# Mutating a minibinder against a Mycoplasma pneumoniae protein

The target is the uncharacterized protein MG459 homolog from Mycoplasma pneumoniae.

Target sequence: MQFRVGLGKKKYRIKPRAEQKNKFWIGGVEIEDSKYIYDHDASDDASDVIQLAVADALFGATALGDGQIVFNKEKTQIPLKGNPRKEAPRILARTYNFIRKNWYINNIDITLEIPSQQKMDDYKHAIFDFICTALRITELTINLKVREPLNPNEISCLAVVLVERQRLK

Starting binder sequence: VMSFEEIIRETKRLFRIYSRRYRRYFGGDDGDDDDDDDDGDFAIDEEDLLNIIRNEYPFLTDDEIREVARRVLQ

Predicted starting complex, target first:
């Protein structure tokens, strides 16, 4: 029986929202009362600190290389079809589709660091629903913790996954 | 304590919910892109069902998981 652990991390600078058109996505959910937006050129991808951290952890656990996937950059070992901006909400589902024949997800533990001015309690259920649906896992296997960041100008996510060699066909 | 029949019934319910949500989030045409083969990549199948059962009922043996899946899909 083979088990593997993967660690994933994603960090973004953030800035106060001031009538910016950019949406603020976290865990597949648009934060409609967002106090912040990502402080980078979002024209190239759909930024989502949780999705990218979890995908990074899954790449690490399954030895698929560095999990920093940028949709409009170098090809990864998991090709993303179509327009990267349209495909970014599908990154978790595609990541798991690639690995699920060989690997089973035992559990995922997620720590999101976001300034407490942004209340997240009302979004946690929707984030669980999205992640669980994308990875076809149940809420028994996933945990989300929210913490205050040391740097108030940053949002970060750390994800740890435990996977096991798939034995059911 | 759930009986085996209750597990099958609950698993049928979960499979329907996951199938519907998965198609809503990731399946079907959600634009006028002509990526015809992408829609087929986002449907829940038997392998997903086995993993859901195993995930929800970790005390089941592999044979029991397969039997629950067989009963759900019959």
């Amino acid at each position: 029986m083979q088990f593997r652990v993967g660690l994933g991390k994603k960090k973004y600078r953030i800035k106060p929202r001031a009538e910016q058109k950019n949406k603020f996505w976290i865990g597949g959910v648009e934060i409609e009362d967002s106090k912040y937006i990502y402080d980078h050129d979002a024209s190239d991808d759909a930024s989502d600190v949780i999705q990218l951290a979890v995908a990074d952890a899954l790449f690490g656990a399954t030895a698929l290389g560095d999990g920093q996937i940028v949709f409009n950059k170098e090809k990864t070992q998991i090709p993303l079809k179509g327009n990267p901006r349209k495909e970014a909400p599908r990154i978790l589902a595609r990541t798991y589709n690639f690995i699920r024949k060989n690997w089973y997800i035992n559990n995922i533990d997620i720590t999101l660091e976001i300034p407490s001015q942004q209340k997240m309690d009302d979004y946690k259920h929707a984030i669980f629903d999205f992640i669980c649906t994308a990875l076809r896992i149940t809420e028994l296997t996933i945990n989300l913790k929210v913490r205050e960041p040391l740097n108030p100008n940053e949002i970060s996510c750390l994800a740890v996954v435990l996977v096991e060699r798939q034995r059911l066909k | 304590v759930m009986s085996f029949e209750e597990i099958i019934r609950e698993t049928k319910r979960l499979f329907r919910i996951y199938s519907r949500r998965y198609r809503r989030y990731f399946g079907g045409d959600d634009g006028d892109d002509d990526d015809d083969d992408d829609d087929g990549d986002f449907a829940i199948d038997e392998e997903d069902l086995l993993n859901i059962i195993r995930n929800e009922y970790p005390f089941l043996t592999d044979d029991e998981i397969r039997e629950v899946a067989r009963r759900v899909l019959q």

All structures and binding effects here are computed predictions, and none has been measured.

## Arginine 13 to lysine, phenylalanine 42 to arginine

In the binder, helix 1's Arg13 makes no lasting target contact, while loop residue Phe42 rests against the target's Arg90 and Arg94. Are these mutations deleterious to binding?

No, they are predicted to be advantageous, and the variant becomes the parent sequence for what follows. Lys13 stays unengaged. Arg42 hydrogen-bonds to target Asn97 and lies against Arg100, despite the positive charge nearby. Position 42 seems the likelier contributor, though neither mutation is tested alone.

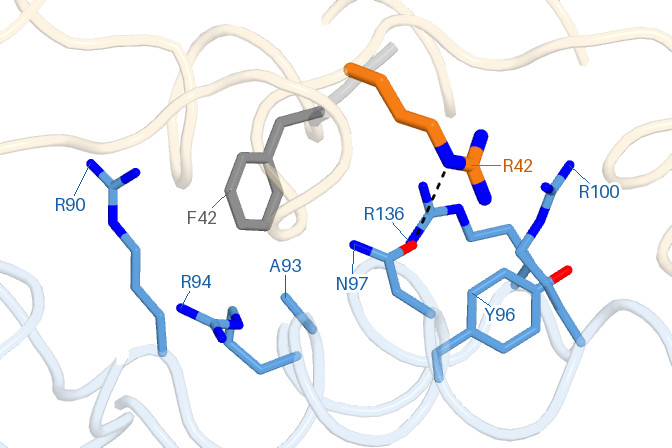
Phenylalanine 42 to arginine, with the old side chain gray, the new one orange, and target residues including Arg90, Asn97 and Arg100 blue. Throughout, dashed lines are the polar contacts of just the one model drawn; the text counts only contacts that most of the models share.

## Alanine 43 to lysine, glutamate 56 to glutamine

The binder's loop residue Ala43 has no steady partner, and helix 2's Glu56 only grazes target Thr138 and Leu140. How would binding shift with these mutations?

It is predicted to strengthen, and both join the parent sequence. Lys43 finds no partner, and binder Arg42 loses its Asn97 bond. Gln56, however, hydrogen-bonds to Thr138 and nestles against it and Leu140, suggesting that a neutral amide suits this uncharged patch.

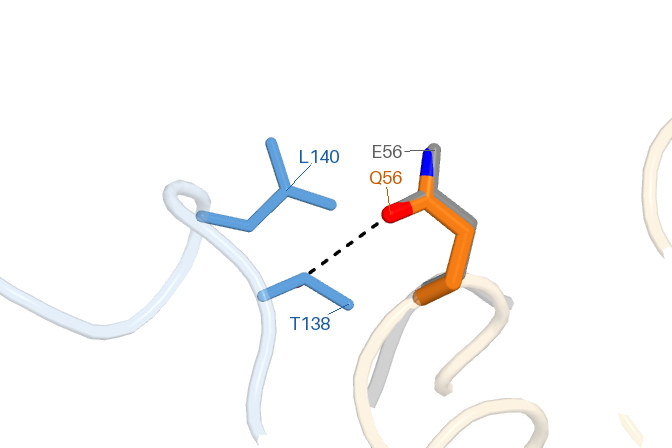
Glutamate 56 to glutamine, beside target Thr138 and Leu140.

## Tyrosine 22 to tryptophan, glutamine 56 to glutamate

Binder Tyr22, in helix 1, touches target Thr133 and hydrogen-bonds to Arg136, while Gln56 holds Thr138 and Leu140. Is this version a better binder than the parent sequence?

No, it is predicted to be poorer. Trp22 only brushes its neighbors, and Glu56 keeps the hydrogen bond without the packing. Either loss could be responsible.

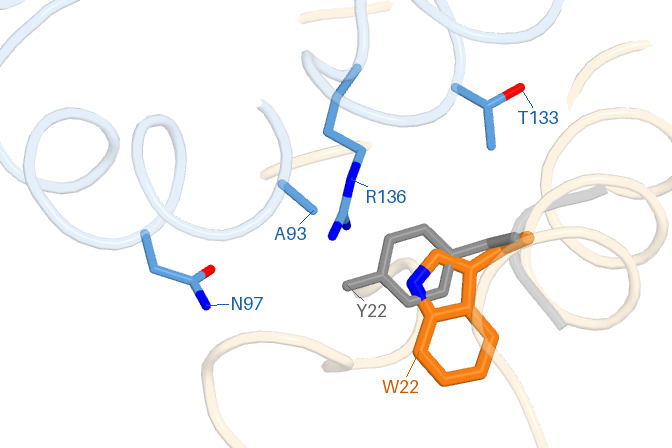
Tyrosine 22 to tryptophan, near target Thr133 and Arg136.

## Isoleucine 52 to methionine, isoleucine 65 to valine

The binder's Ile52, in helix 2, leans on target Arg136, and helix 3's Ile65 on target Leu168. How does binding shift, if at all?

Predicted binding shifts downward. Val65 still reaches Leu168, but Met52 merely skims Arg136 and Thr138. Flexible methionine may support Arg136 less well than branched isoleucine.

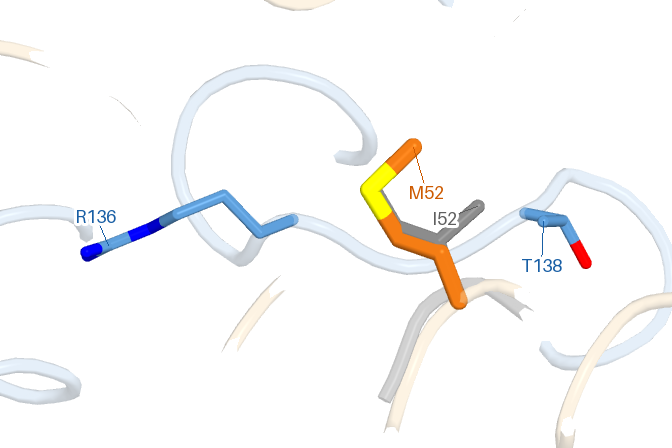
Isoleucine 52 to methionine, with target Arg136 and Thr138.

## Asparagine 51 to methionine, glutamine 56 to asparagine

In binder helix 2, Asn51 hydrogen-bonds to target Tyr96 and Gln166 and rests on Tyr104, while Gln56 engages Thr138 and Leu140. Is replacing them deleterious?

Yes, strongly so in the prediction. Met51 keeps only the Tyr104 contact, and the shorter Asn56 only touches Thr138. Losing hydrogen bonds at both positions plausibly explains the drop.

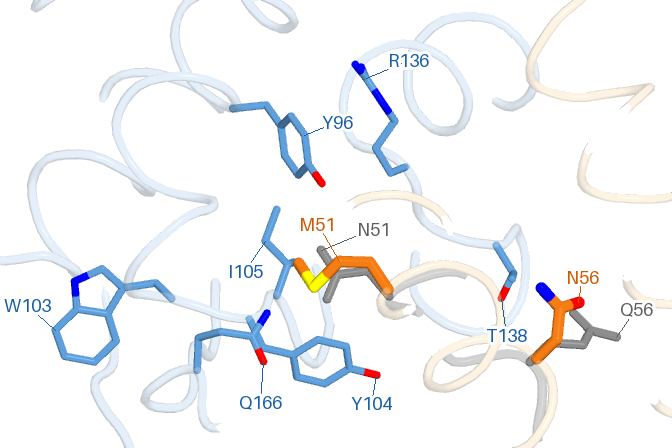
Asparagine 51 to methionine and glutamine 56 to asparagine, among target Tyr96, Tyr104, Thr138 and Gln166.

## Tyrosine 25 to glutamate, aspartate 36 to arginine

Binder Tyr25, in helix 1, covers target Phe130 and Thr133, while the loop's Asp36 has no regular contact. How would binding respond?

It is expected to weaken. Glu25 retains Phe130 but loses Thr133, and Arg36 scarcely reaches target Arg94. A carboxylate is probably a poor substitute for a ring on this largely nonpolar surface.

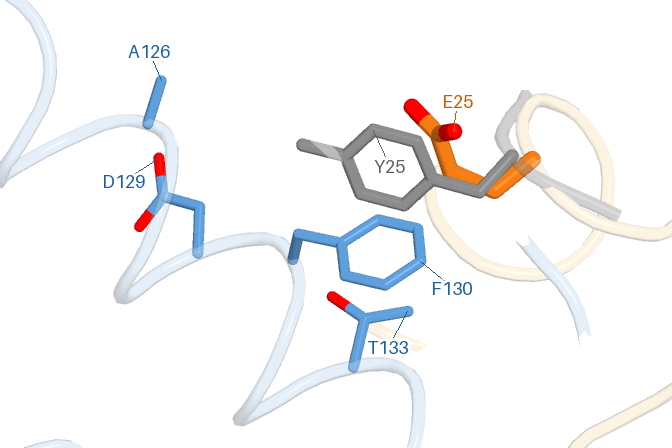
Tyrosine 25 to glutamate, facing target Asp129, Phe130 and Thr133.

## Aspartate 39 to glutamate, asparagine 51 to threonine, isoleucine 65 to tyrosine

The binder's loop residue Asp39 forms a salt bridge with target Arg94. Asn51 bonds to target Tyr96 and Gln166, and Ile65 meets Leu168. Does this version outperform the parent sequence?

No, its predicted binding is far poorer. Glu39 switches to target Lys81, Tyr65 stays on Leu168, and Thr51 keeps Tyr96 and Tyr104 but loses Gln166. Methionine also lost that bond, hinting that it matters.

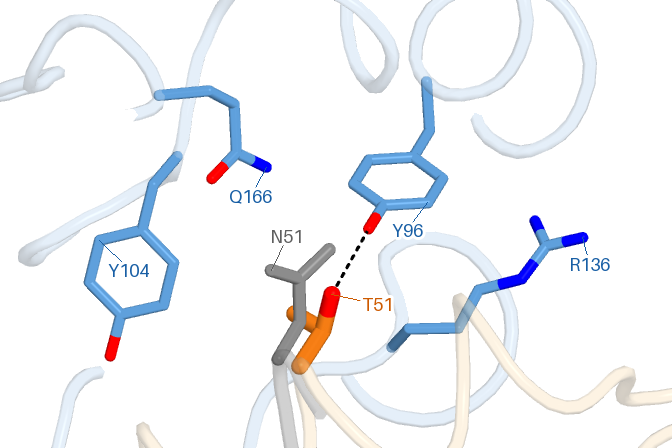
Asparagine 51 to threonine, with target Tyr96, Tyr104 and Gln166.

## Isoleucine 44 to glutamine, asparagine 51 to leucine

Ile44, in the binder's loop, sits against target Arg136, while Asn51 links target Tyr96 and Gln166. Which way does binding move, if at all?

It moves sharply downward in the prediction. Gln44 makes only glancing contacts. Leu51 fits against target Tyr96, Tyr104 and Arg136, but its side chain cannot hydrogen-bond. Shape alone seems insufficient here, although losing Ile44 may also cost something.

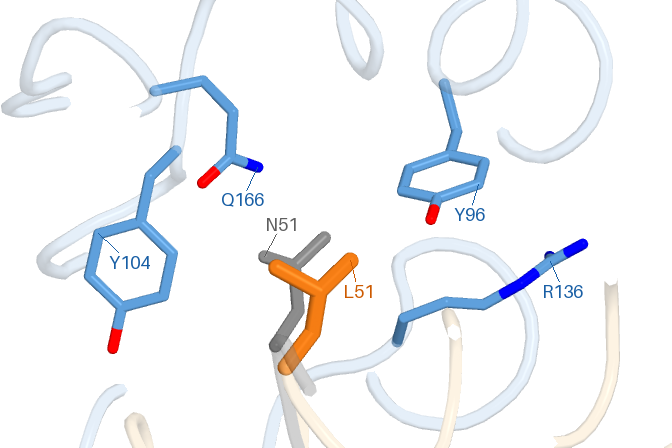
Asparagine 51 to leucine, amid target Tyr96, Tyr104, Arg136 and Gln166.

## Phenylalanine 26 to tyrosine, arginine 54 to isoleucine

Binder Phe26, in helix 1, tucks among target Arg90, Ala93, Phe130 and Ala134. Helix 2's Arg54 lies along target Tyr104 and Leu168 and pairs with Glu164. Are these mutations harmful?

Yes, they are predicted to be very harmful. The variant cannot be placed reliably on the target, so contacts offer no explanation. A buried hydroxyl or a lost salt bridge are possibilities.

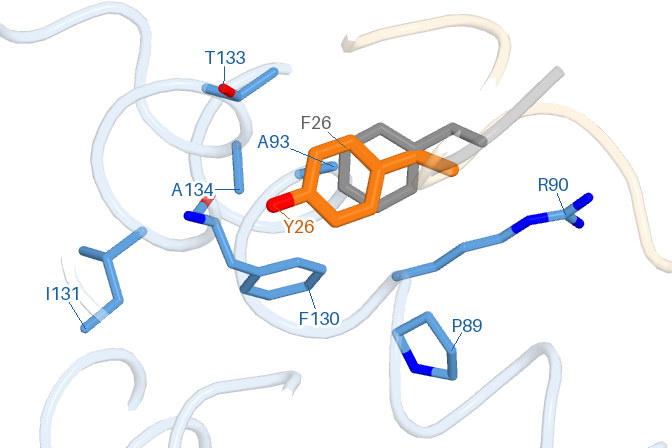
Phenylalanine 26 to tyrosine, overlaid on the earlier design's pose, near target Ala93, Phe130 and Ala134.

## Arginine 21 to histidine, glycine 40 to tyrosine, asparagine 55 to tryptophan

Binder Arg21, in helix 1, forms a salt bridge with target Asp129, and the loop's Gly40 grazes Arg90. Helix 2's Asn55 hydrogen-bonds to target Tyr104, Thr138 and Thr141. How would binding change?

It is predicted to weaken greatly, with no trustworthy bound arrangement. Tryptophan may be too bulky for the polar niche at 55, but the mutations cannot be separated.

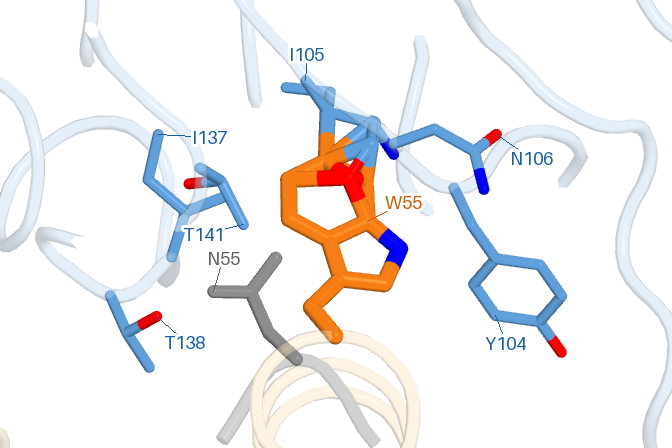
Asparagine 55 to tryptophan, with target Tyr104, Thr138 and Thr141.

## Aspartate 37 to glycine, aspartate 39 to asparagine

In the binder's loop, Asp37 has no steady partner and Asp39 pairs with target Arg94. Is this version the better binder?

No, it is predicted to be on par, and the parent sequence stays. Neither new residue holds the target, suggesting that this salt bridge is dispensable.

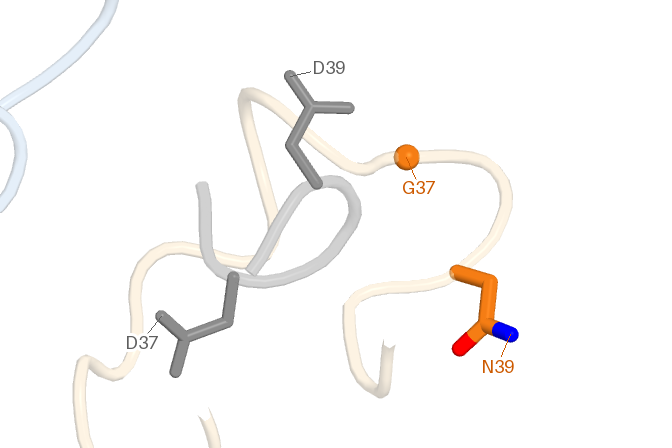
Aspartate 37 to glycine and aspartate 39 to asparagine, with the old binder overlaid on the new pose and no target residue near enough to draw.

## Glycine 40 to glutamine, glutamine 56 to asparagine

Binder Gly40 brushes target Arg90, and Gln56 engages target Thr138 and Leu140. Does binding shift?

Yes, computed binding shifts downward. Gln40 makes no lasting contact, and Asn56 again loses Leu140 and the Thr138 hydrogen bond. Asparagine may be too short, though losing glycine's flexibility could contribute.

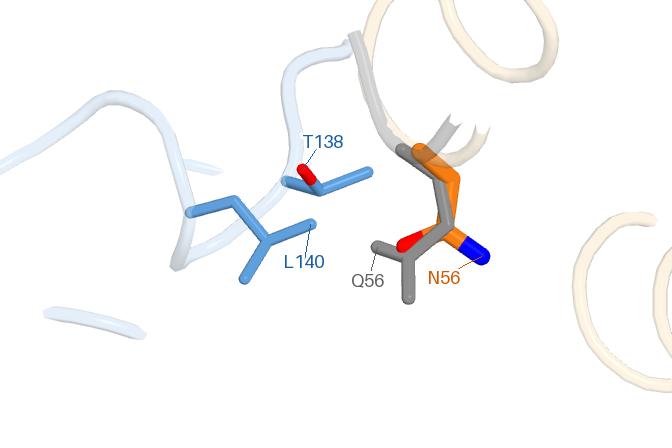
Glutamine 56 to asparagine, beside target Thr138 and Leu140.

## Tyrosine 22 to asparagine, aspartate 33 to proline, asparagine 55 to serine

Binder Tyr22 contacts target Thr133 and Arg136, the loop's Asp33 is unengaged, and Asn55 bonds to target Tyr104, Thr138 and Thr141. Is this combination deleterious?

No, it is predicted to be advantageous, and all three enter the parent sequence. Asn22 sheds the ring's packing but keeps its hydrogen bond to Arg136. Ser55 preserves asparagine's hydrogen bonds, Pro33 makes no steady contact, and binder Arg42 regains target Asn97. Smaller polar residues may bond with less strain, or proline may stiffen the loop.

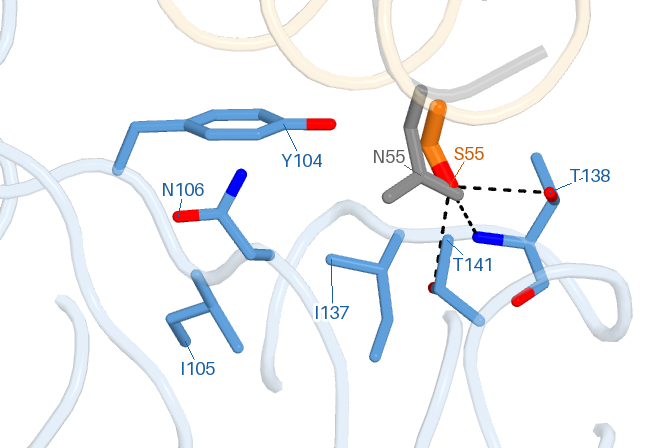
Asparagine 55 to serine, with target Tyr104, Ile137, Thr138 and Thr141.

## Phenylalanine 26 to leucine, glutamate 47 to aspartate

Binder Phe26 occupies the patch around target Phe130, and helix 2's Glu47 forms salt bridges with target Arg100 and Lys101. How would binding shift?

It is predicted to stay about level, so neither mutation is kept. Leu26 preserves most of the packing, while Asp47 loses the salt bridges. The patch apparently accepts a nonaromatic hydrophobe.

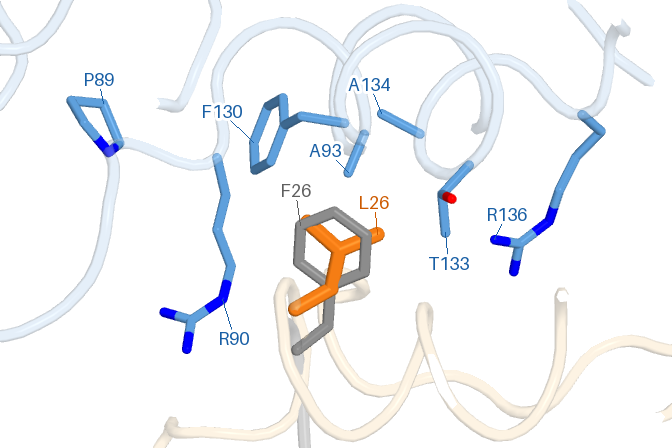
Phenylalanine 26 to leucine, among target Ala93, Phe130, Thr133 and Ala134.

## Leucine 50 to isoleucine, arginine 66 to methionine

Binder Leu50, in helix 2, rests on target Leu168, and helix 3's Arg66 skims target Arg167 and Leu168. Does this version bind better?

No, the predictions are on par, and the parent sequence stands. Both new residues contact Leu168, which may already be adequately covered.

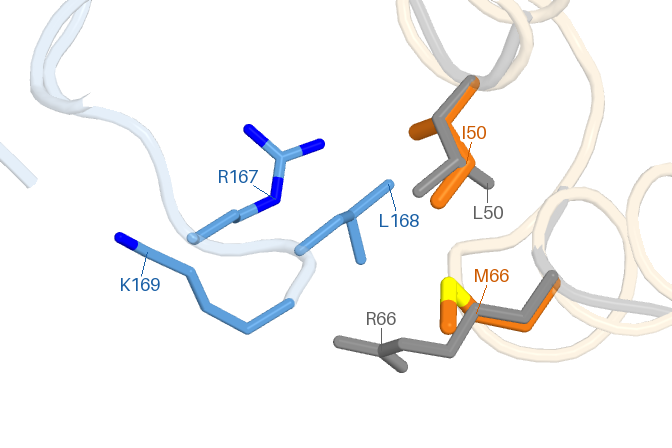
Leucine 50 to isoleucine and arginine 66 to methionine, by target Arg167, Leu168 and Lys169.

## Aspartate 45 to glutamate, aspartate 48 to tyrosine

The binder's loop residue Asp45 pairs with target Arg100. Helix 2's Asp48 bridges target Arg100 and Arg136 and hydrogen-bonds to Tyr96. How does binding move, if at all?

Predicted binding falls steeply, and the binder shifts position. Glu45 disengages, while Tyr48 bonds to the backbone of target Cys132 and Ile137. Those bonds probably cannot replace a negative charge between the arginines.

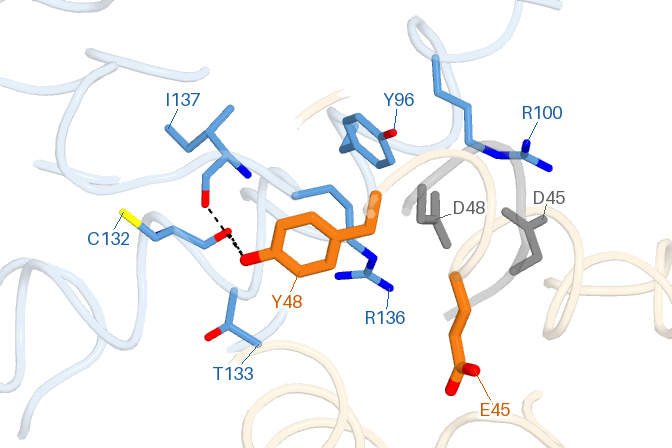
Aspartate 45 to glutamate and aspartate 48 to tyrosine, near target Tyr96, Arg100 and Arg136.

## Arginine 42 to histidine, aspartate 48 to phenylalanine

Binder Arg42 bonds to target Asn97, and Asp48 ties together target Tyr96, Arg100 and Arg136. Do these mutations hurt binding?

Yes, the predicted loss is large. His42 has no steady partner, and Phe48 lies on target Arg136 and Ile137 without the salt bridges. Removal of Asp48, shared with the previous trial, is the likeliest cause.

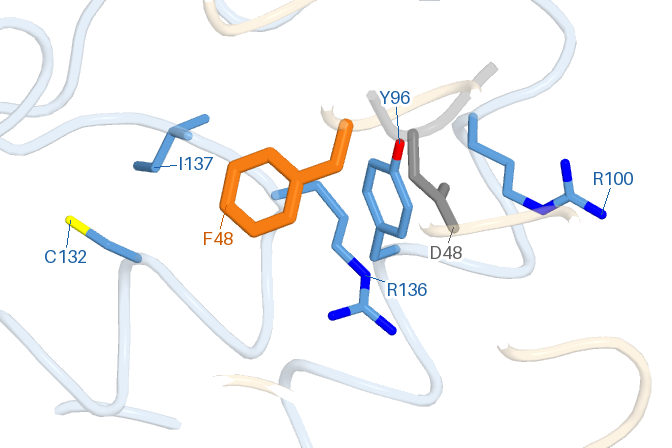
Aspartate 48 to phenylalanine, with target Arg100, Arg136 and Ile137.

## Glycine 40 to threonine, asparagine 51 to histidine

Binder Gly40 grazes target Arg90, and Asn51 bonds to target Tyr96 and Gln166. How would binding respond?

It is predicted to hold about steady, leaving the parent sequence unchanged. Thr40 hydrogen-bonds to Arg90, and His51 to Gln166 and the backbone of target Arg100. Keeping Gln166 may distinguish histidine from the other replacements at 51, although Thr40 could be compensating.

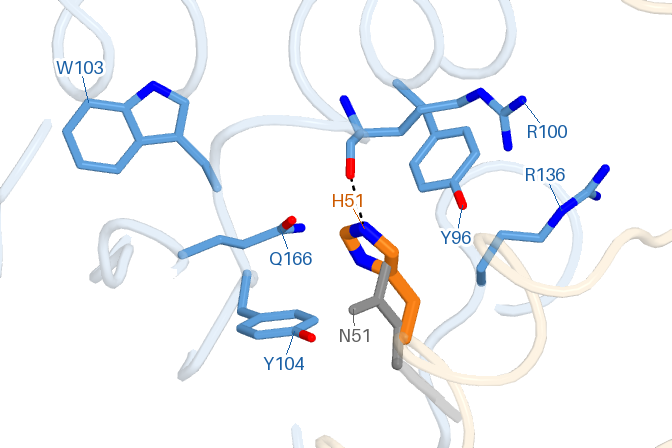
Asparagine 51 to histidine, amid target Tyr96, Arg100, Tyr104 and Gln166.

## What this target wants from a binder

The best design carries Lys13, Asn22, Pro33, Arg42, Lys43, Ser55 and Gln56. It is predicted to bind far better than the start, with a confidently modelled interface.

Final binder sequence: VMSFEEIIRETKKLFRIYSRRNRRYFGGDDGDPDDDDDDGDRKIDEEDLLNIIRSQYPFLTDDEIREVARRVLQ

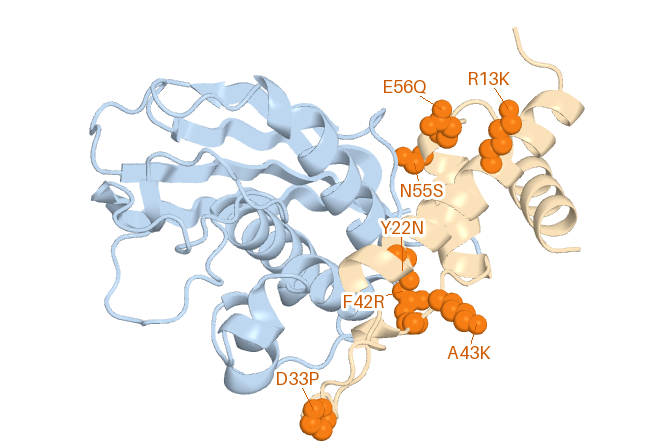
The final complex, with the target pale blue, the binder pale orange and the mutated side chains as orange spheres.

Because the mutations come in groups, lessons about single positions are inferences. In binder helix 2, the predictions favor specific polar contacts: aspartate at 48 between target Arg100 and Arg136, a side chain at 51 that hydrogen-bonds to target Gln166, and a small polar residue at 55 with glutamine at 56, both beside target Thr138. They also favor keeping Ile52 and Arg54.

In helix 1, they favor tyrosine at 25 and phenylalanine or leucine at 26 over target Phe130, with Arg21 paired to target Asp129 and a hydrogen bond from 22 to target Arg136. Hydrophobic residues at binder positions 50 and 65 cover target Leu168, while the salt bridges from 39 and 47 appear expendable.

The predictions argue against aromatic residues at 48, nonpolar residues or threonine at 51, tryptophan at 22 or 55, glutamate at 25 or 56, asparagine at 56, and possibly tyrosine at 26.